User: The target is a DUF2924 domain-containing protein from Alphaproteobacteria.

Target sequence: MAETLFHCDDALWQRFVALCRDRDETPGAVLRDLVRLEVKRNAARKAKSDEVIDERLLVRLRLLVAEALAEAESWSTLQAALRLRGLRFVASGGGLVLTDLATGKPLAKSSDVGPAYLALVRRFGAGFPGHPRPGLAAQALRPPAPPSDVRGSAGGQAR

Starting minibinder: SLFSPDRTLIKVDVLKKDGNEYYLAEFEEDGKKIYYLIIEDKFGNVEIYDGKNMTLDEFRRFVRR

Modelled complex:
Amino acid sequence: MAETLFHCDDALWQRFVALCRDRDETPGAVLRDLVRLEVKRNAARKAKSDEVIDERLLVRLRLLVAEALAEAESWSTLQAALRLRGLRFVASGGGLVLTDLATGKPLAKSSDVGPAYLALVRRFGAGFPGHPRPGLAAQALRPPAPPSDVRGSAGGQAR
Amino acid sequence: SLFSPDRTLIKVDVLKKDGNEYYLAEFEEDGKKIYYLIIEDKFGNVEIYDGKNMTLDEFRRFVRR
Repeated sequence: MAETLFHCDDALWQRFVALCRDRDETPGAVLRDLVRLEVKRNAARKAKSDEVIDERLLVRLRLLVAEALAEAESWSTLQAALRLRGLRFVASGGGLVLTDLATGKPLAKSSDVGPAYLALVRRFGAGFPGHPRPGLAAQALRPPAPPSDVRGSAGGQAR
Repeated sequence: SLFSPDRTLIKVDVLKKDGNEYYLAEFEEDGKKIYYLIIEDKFGNVEIYDGKNMTLDEFRRFVRR
């Protein structure tokens, strides 16, 4: 049997206790169920990720992307260099997926064949054109915030 | 360009140091081995050099792990 301590916001904890009471369950029972569910969910994710990856294809893609990156000065020149090599970046989730130009088939995440999306945002000074998540690029381009204090808001921090 | 119809990729050795990735790519063309050294920094800036038959030991010394 394991015991552990954690710090929790008082308002959040009281809302959680009230929910447990409404269900006629103890907080301990609910927490044990949540831990069980998280462990089960993680095991399912791991099982799905065990698919075989063609390492020879991945190495070839890395070299093709590296060659395009060596030529690129912007998002448009990167895409043009990739198109010459039969490839294209497409926005996907919070990043980019490299696709086969002819078939549109997704081949790999940008981070699996080169730099992650946000690294390229920093290099080019702009988000990928038309990316549905412009806030991610904006966050990556903000100067680092100073150590926390009362006056310490940097742009984009206002809510 | 690294790829051409007369050139076959044989293998790539990869090393990492200080946030940079270093690739030694071995190709075969007309029965001869050709090497390229590829250096990618943490921002995705890439430089490609002729490896001039660089051995794995020479590559490791260049990167200085």

What is the site like?

Model: It is mostly helical, mixing nonpolar residues such as Leu63, Ala66 and Ala70 with charged ones such as Arg62, Glu67 and Arg123. All structures and binding outcomes here are computed rather than measured.

User: Each round changes the baseline, the best binder so far. Tell me whether E40K with V46S affects binding.

Model: It seems to: predicted binding weakens sharply, with no reliable pose. The binder's Val46 rests against target Ala66, Leu69 and Ala70, while its Glu40 only grazes the site. Polar serine probably suits that greasy patch poorly, though lysine may contribute.

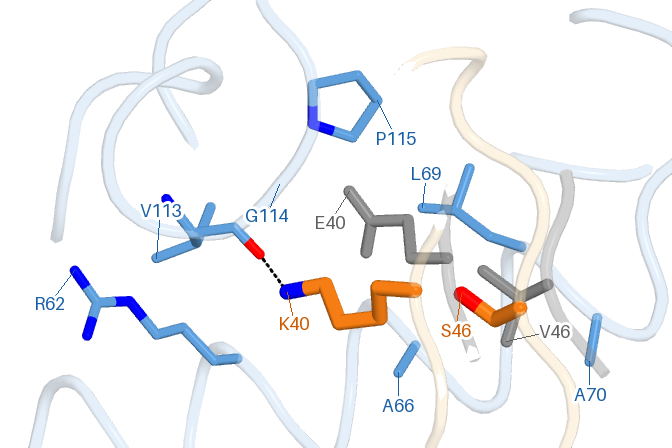
V46S and E40K near target Ala66, Leu69 and Pro115, with old side chains gray, new ones orange and target residues blue. Dashes in these pictures mark polar contacts in a single prediction; the text follows the consensus of the predictions, so the two can differ.

User: Good or bad for binding: F3I with Y23P?

Model: Very bad, in the prediction, which settles on no pose. The binder's Phe3 covers target Arg60, Leu63 and Leu64, and its Tyr23 hydrogen-bonds to target Arg62. Isoleucine offers less surface, while proline removes the hydroxyl and may distort the strand.

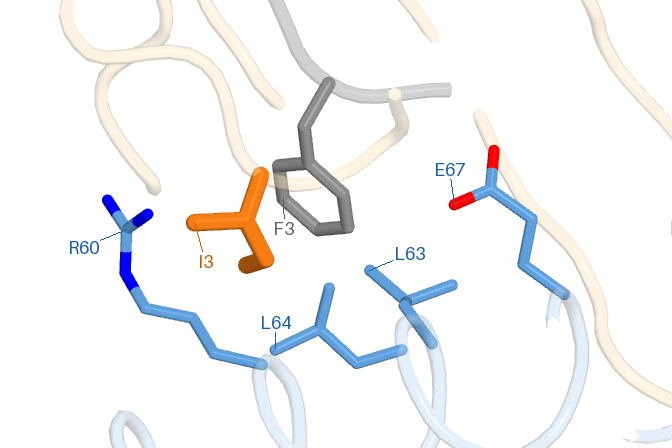
F3I beside target Arg60, Leu63 and Leu64.

User: Does F43D with V46I impair binding?

Model: Yes, predicted binding is badly impaired, and the placement becomes uncertain. Aspartate removes the binder loop's ring from target Arg122, and isoleucine may crowd the patch Val46 occupies. Either could be responsible.

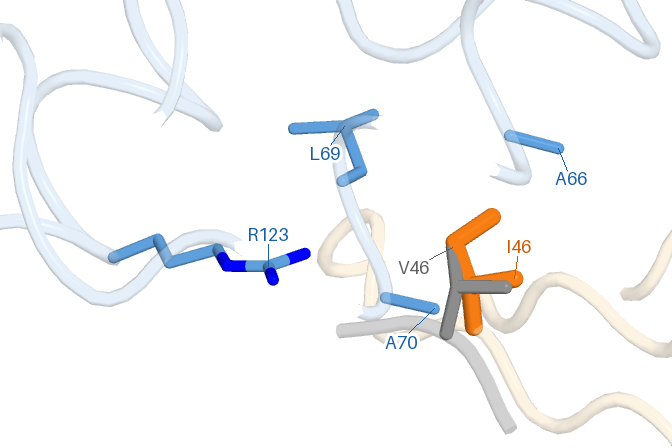
V46I beside target Ala66, Leu69 and Ala70.

User: Is S1K with L2R likely to hurt?

Model: Yes, it likely hurts greatly; no dependable complex emerges. The binder's Ser1 brushes target Glu67, which its Leu2 holds through packing and a backbone hydrogen bond. Positive charges might seem to suit glutamate, but perhaps cannot replace leucine's fit.

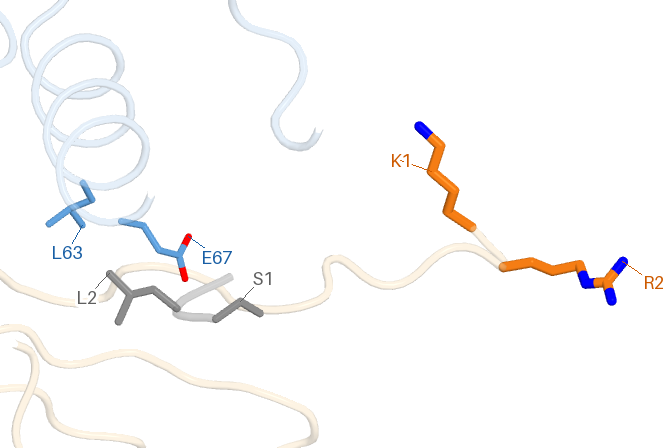
L2R and S1K overlaid on the earlier pose, near target Leu63 and Glu67.

User: Label E21P with Y23K as gain, loss or neutral.

Model: A large predicted loss, without a trustworthy pose. Target Arg62 loses both its salt-bridge partner, binder Glu21, and its hydrogen-bond partner, binder Tyr23. Lysine may also repel it, and proline suits strands poorly.

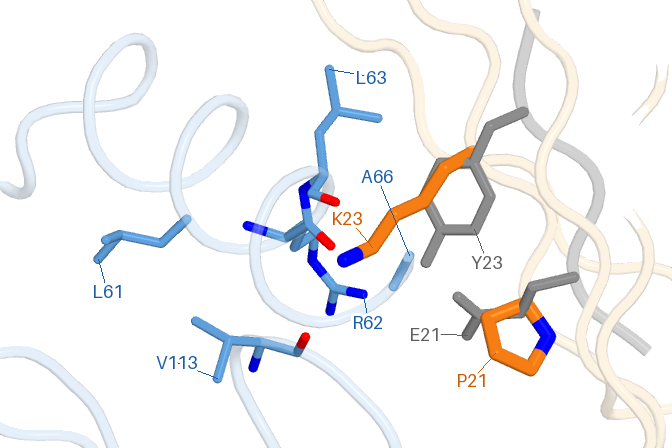
Y23K and E21P overlaid on the earlier pose, near target Arg62 and Leu63.

User: Tell me whether V14I with F43Y affects binding.

Model: It seems to: predicted binding improves, making this the baseline. Binder position 14 goes from no steady contact to grazing target Arg62. Tyr43 lies against target Arg122 as phenylalanine does, keeping a flat ring while adding a hydroxyl. These small differences don't reveal which replacement helps.

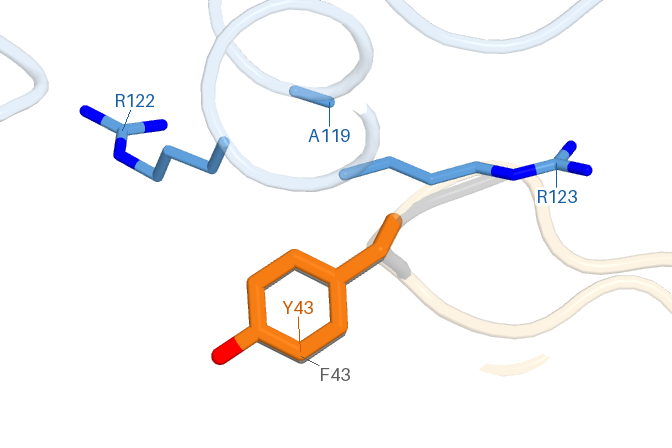
F43Y beside target Ala119, Arg122 and Arg123.

User: Good or bad: L2Y with I48A?

Model: Very bad, as modelled, with no convincing pose. The binder's Leu2 and Ile48 both lean on target Glu67, and Ile48 also meets target Ala70. Alanine may leave a gap, and tyrosine may be too bulky.

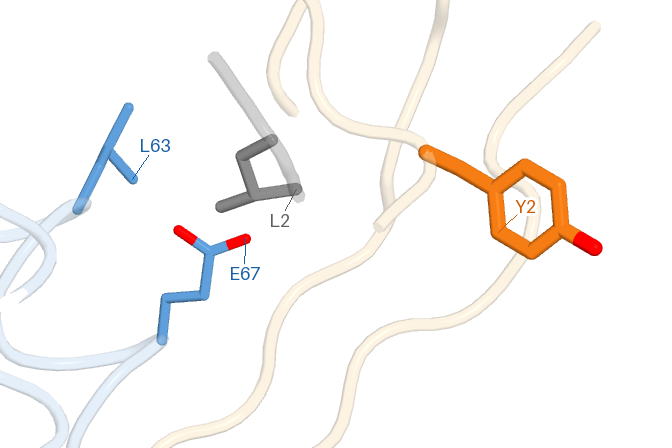
L2Y overlaid on the earlier pose, near target Leu63 and Glu67.

User: Does Y43L with V46E impair binding?

Model: Yes, severely, according to the prediction, which cannot place the binder reliably. Leucine removes the ring from target Arg122. Glutamate brings charge to the nonpolar patch around target Ala66, where burying it would probably be costly.

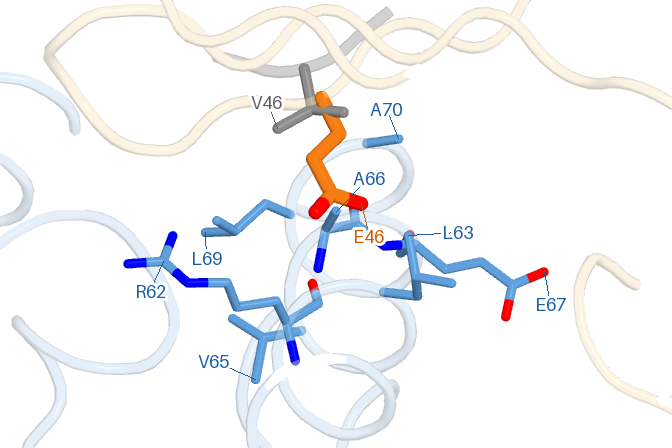
V46E overlaid on the earlier pose, near target Ala66, Leu69 and Ala70.

User: Is F3H with N45K likely to hurt?

Model: Yes, the expected damage is large, and the pose is unresolved. Histidine is smaller and more polar than the binder's Phe3, which covers two target leucines. Lysine replaces the binder's Asn45, a hydrogen-bond partner of target Arg123, with a charge that may repel it.

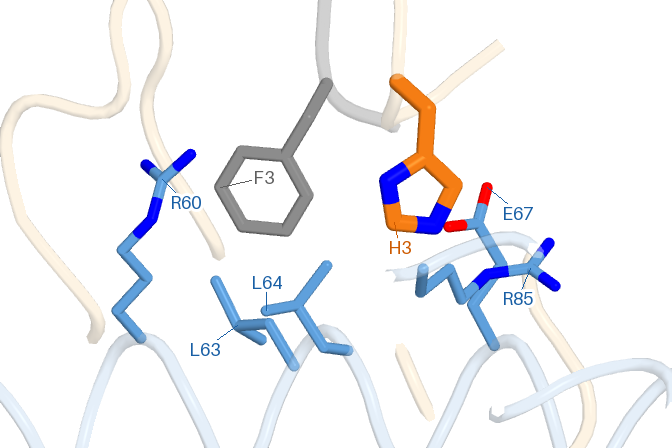
F3H overlaid on the earlier pose, near target Arg60, Leu63 and Leu64.

User: Gain, loss or neutral: Y43W with V46I?

Model: A heavy predicted loss, with no firm placement. Tryptophan enlarges the ring at target Arg122, and isoleucine adds bulk against target Ala66 and Ala70. Both variants with V46I fare badly, suggesting a tight fit, but both also alter binder position 43.

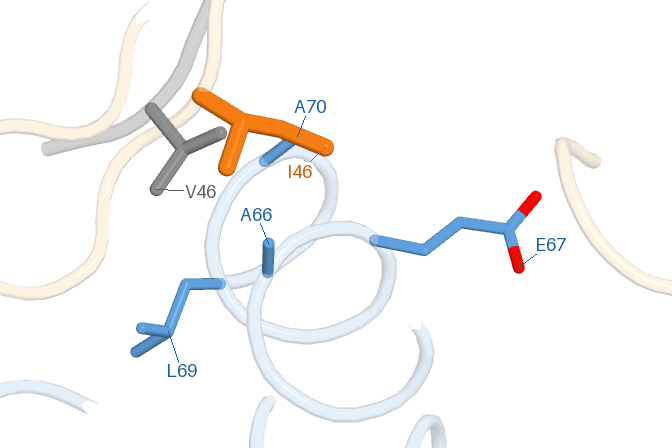
V46I overlaid on the earlier pose, near target Ala66, Leu69 and Ala70.

User: Tell me whether D13Y with E40M affects binding.

Model: It seems to: computed binding improves, and both replacements enter the baseline. The binder's Glu40 only skims target Leu69, Gly114 and Pro115, whereas Met40 nestles against Ala66, Gly114 and Pro115. A flexible, uncharged chain plausibly suits this nonpolar corner. Binder position 13 has no steady contact either way, but could act indirectly.

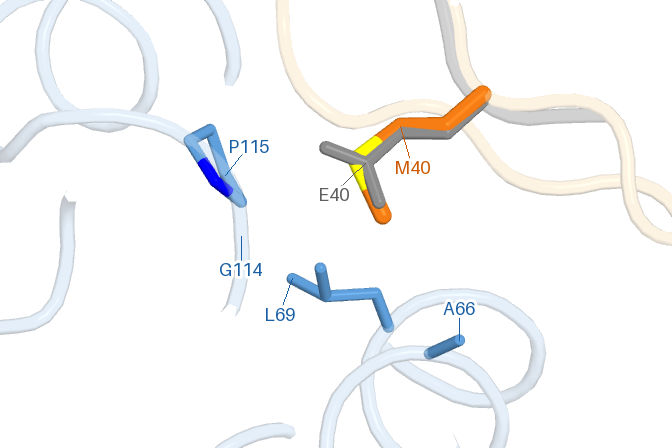
E40M beside target Ala66, Gly114 and Pro115.

User: Good or bad: F3H with Y23L?

Model: Very bad for predicted binding. Of Phe3's three target partners, the binder's His3 keeps only Leu64. Its Leu23 merely brushes target Leu63, giving up tyrosine's packing and hydrogen bond to Arg62. Binder Leu9 also loses target Arg60. Both large rings appear to supply coverage that these smaller residues lack.

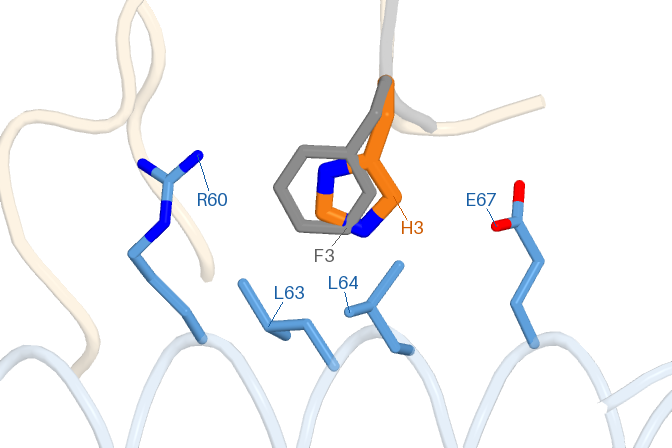
F3H beside target Arg60, Leu63 and Leu64.

User: Does L9M with E47K impair binding?

Model: No, predicted binding improves, and both are carried forward. The binder's Leu9 contacts target Arg60 and Leu63, while Met9 lies along Arg56, Val59 and Arg60. The backbones of binder Met9 and Ile10 now hydrogen-bond to Arg56, though binder Ala25 leaves Leu63. Binder position 47 has no steady contact before or after, so methionine makes the visible difference without being a proven cause.

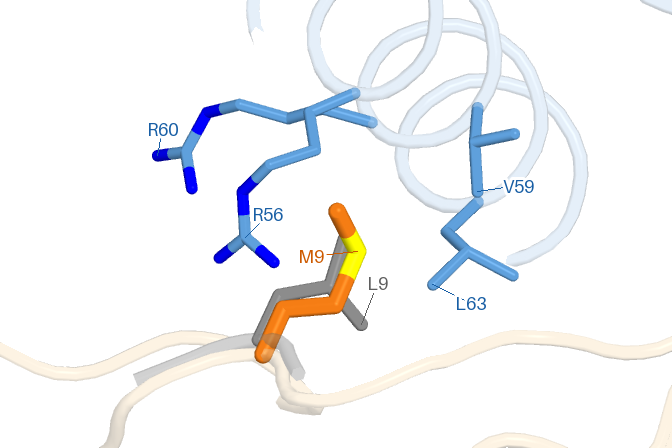
L9M beside target Arg56, Val59, Arg60 and Leu63.

User: Is G44N with I48E likely to hurt?

Model: Yes, it likely hurts a great deal. The binder's Gly44 hydrogen-bonds through its backbone to target Arg123, but Asn44 sits against target Gly114 and Pro115 in a shifted pose. Binder Glu48 trades isoleucine's packing for probable repulsion from target Glu67. Binder Leu2 also slips off Glu67.

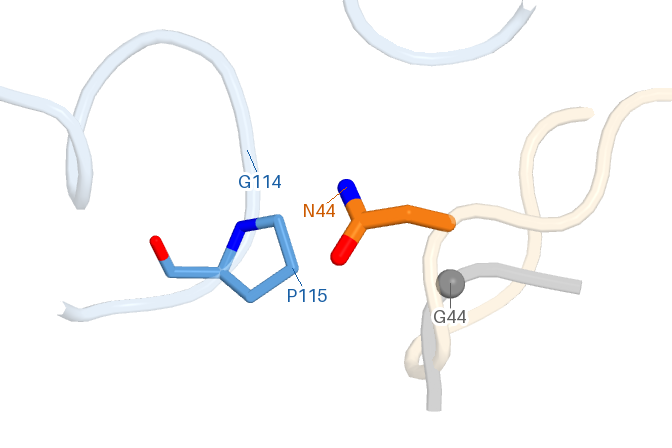
G44N near target Gly114 and Pro115, with the old binder overlaid on the new pose.

User: Gain, loss or neutral: D6N with M9L?

Model: Neutral in the prediction, so the baseline stays. Binder position 6 has no steady contact with either residue. Binder Leu9 returns to target Arg60 and Leu63, and the hydrogen bonds to Arg56 disappear. Unless D6N compensates, those bonds seem dispensable, and the earlier gain may owe something to E47K.

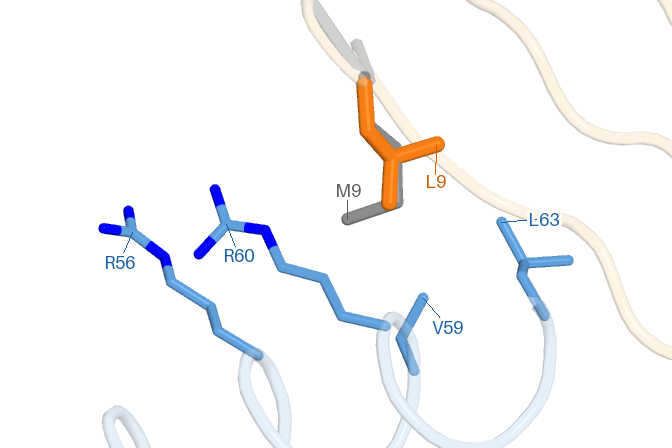
M9L beside target Arg56, Val59, Arg60 and Leu63.

User: Tell me whether S1Y with G44K affects binding.

Model: It seems to: modelled binding weakens greatly. The binder's Ser1 hydrogen-bonds to target Glu67 in the baseline, but Tyr1 only grazes Glu67 and Arg85. Binder Lys44 abandons target Arg123 for Gly114 and Pro115 as the pose shifts. Asparagine there shows a similar move, suggesting this position has little room for a side chain.

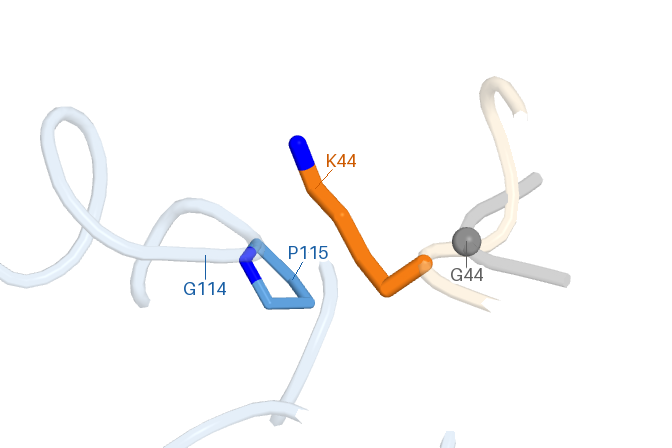
G44K near target Gly114 and Pro115, with the old binder overlaid on the new pose.

User: Which design comes out best?

Model: The one carrying L9M, D13Y, V14I, E40M, F43Y and E47K. Its predicted binding is far better than the start's, with a confidently modelled interface, although Met40 retains only its contact with target Gly114.

Final sequence: SLFSPDRTMIKVYILKKDGNEYYLAEFEEDGKKIYYLIIMDKYGNVKIYDGKNMTLDEFRRFVRR

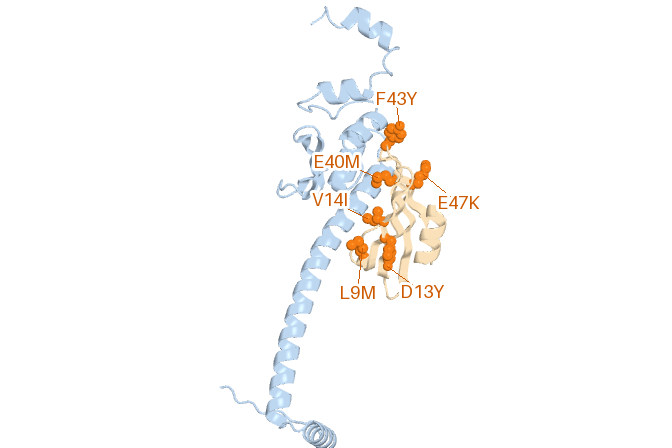
The final complex, with the target pale blue, the binder pale orange and side chains differing from the start as orange spheres.

User: What does this target want from a binder?

Model: The predictions favor nonpolar cover on its helical face: binder Phe3 over target Leu63 and Leu64, compact Val46 against Ala66, Leu69 and Ala70, and Leu2 and Ile48 beside Glu67. Methionine suits binder position 40, and either methionine or leucine suits position 9.

They also favor partners for the target's arginines: binder Glu21 and Tyr23 for Arg62, a tyrosine or phenylalanine ring at 43 for Arg122, and Gly44 and Asn45 for Arg123.

They disfavor smaller residues at binder positions 3 and 23, proline in that second position's strand, any side chain tried at 44, polarity or extra bulk at 46, and negative charge at 48. Because every replacement comes paired with another, these individual preferences remain inferences.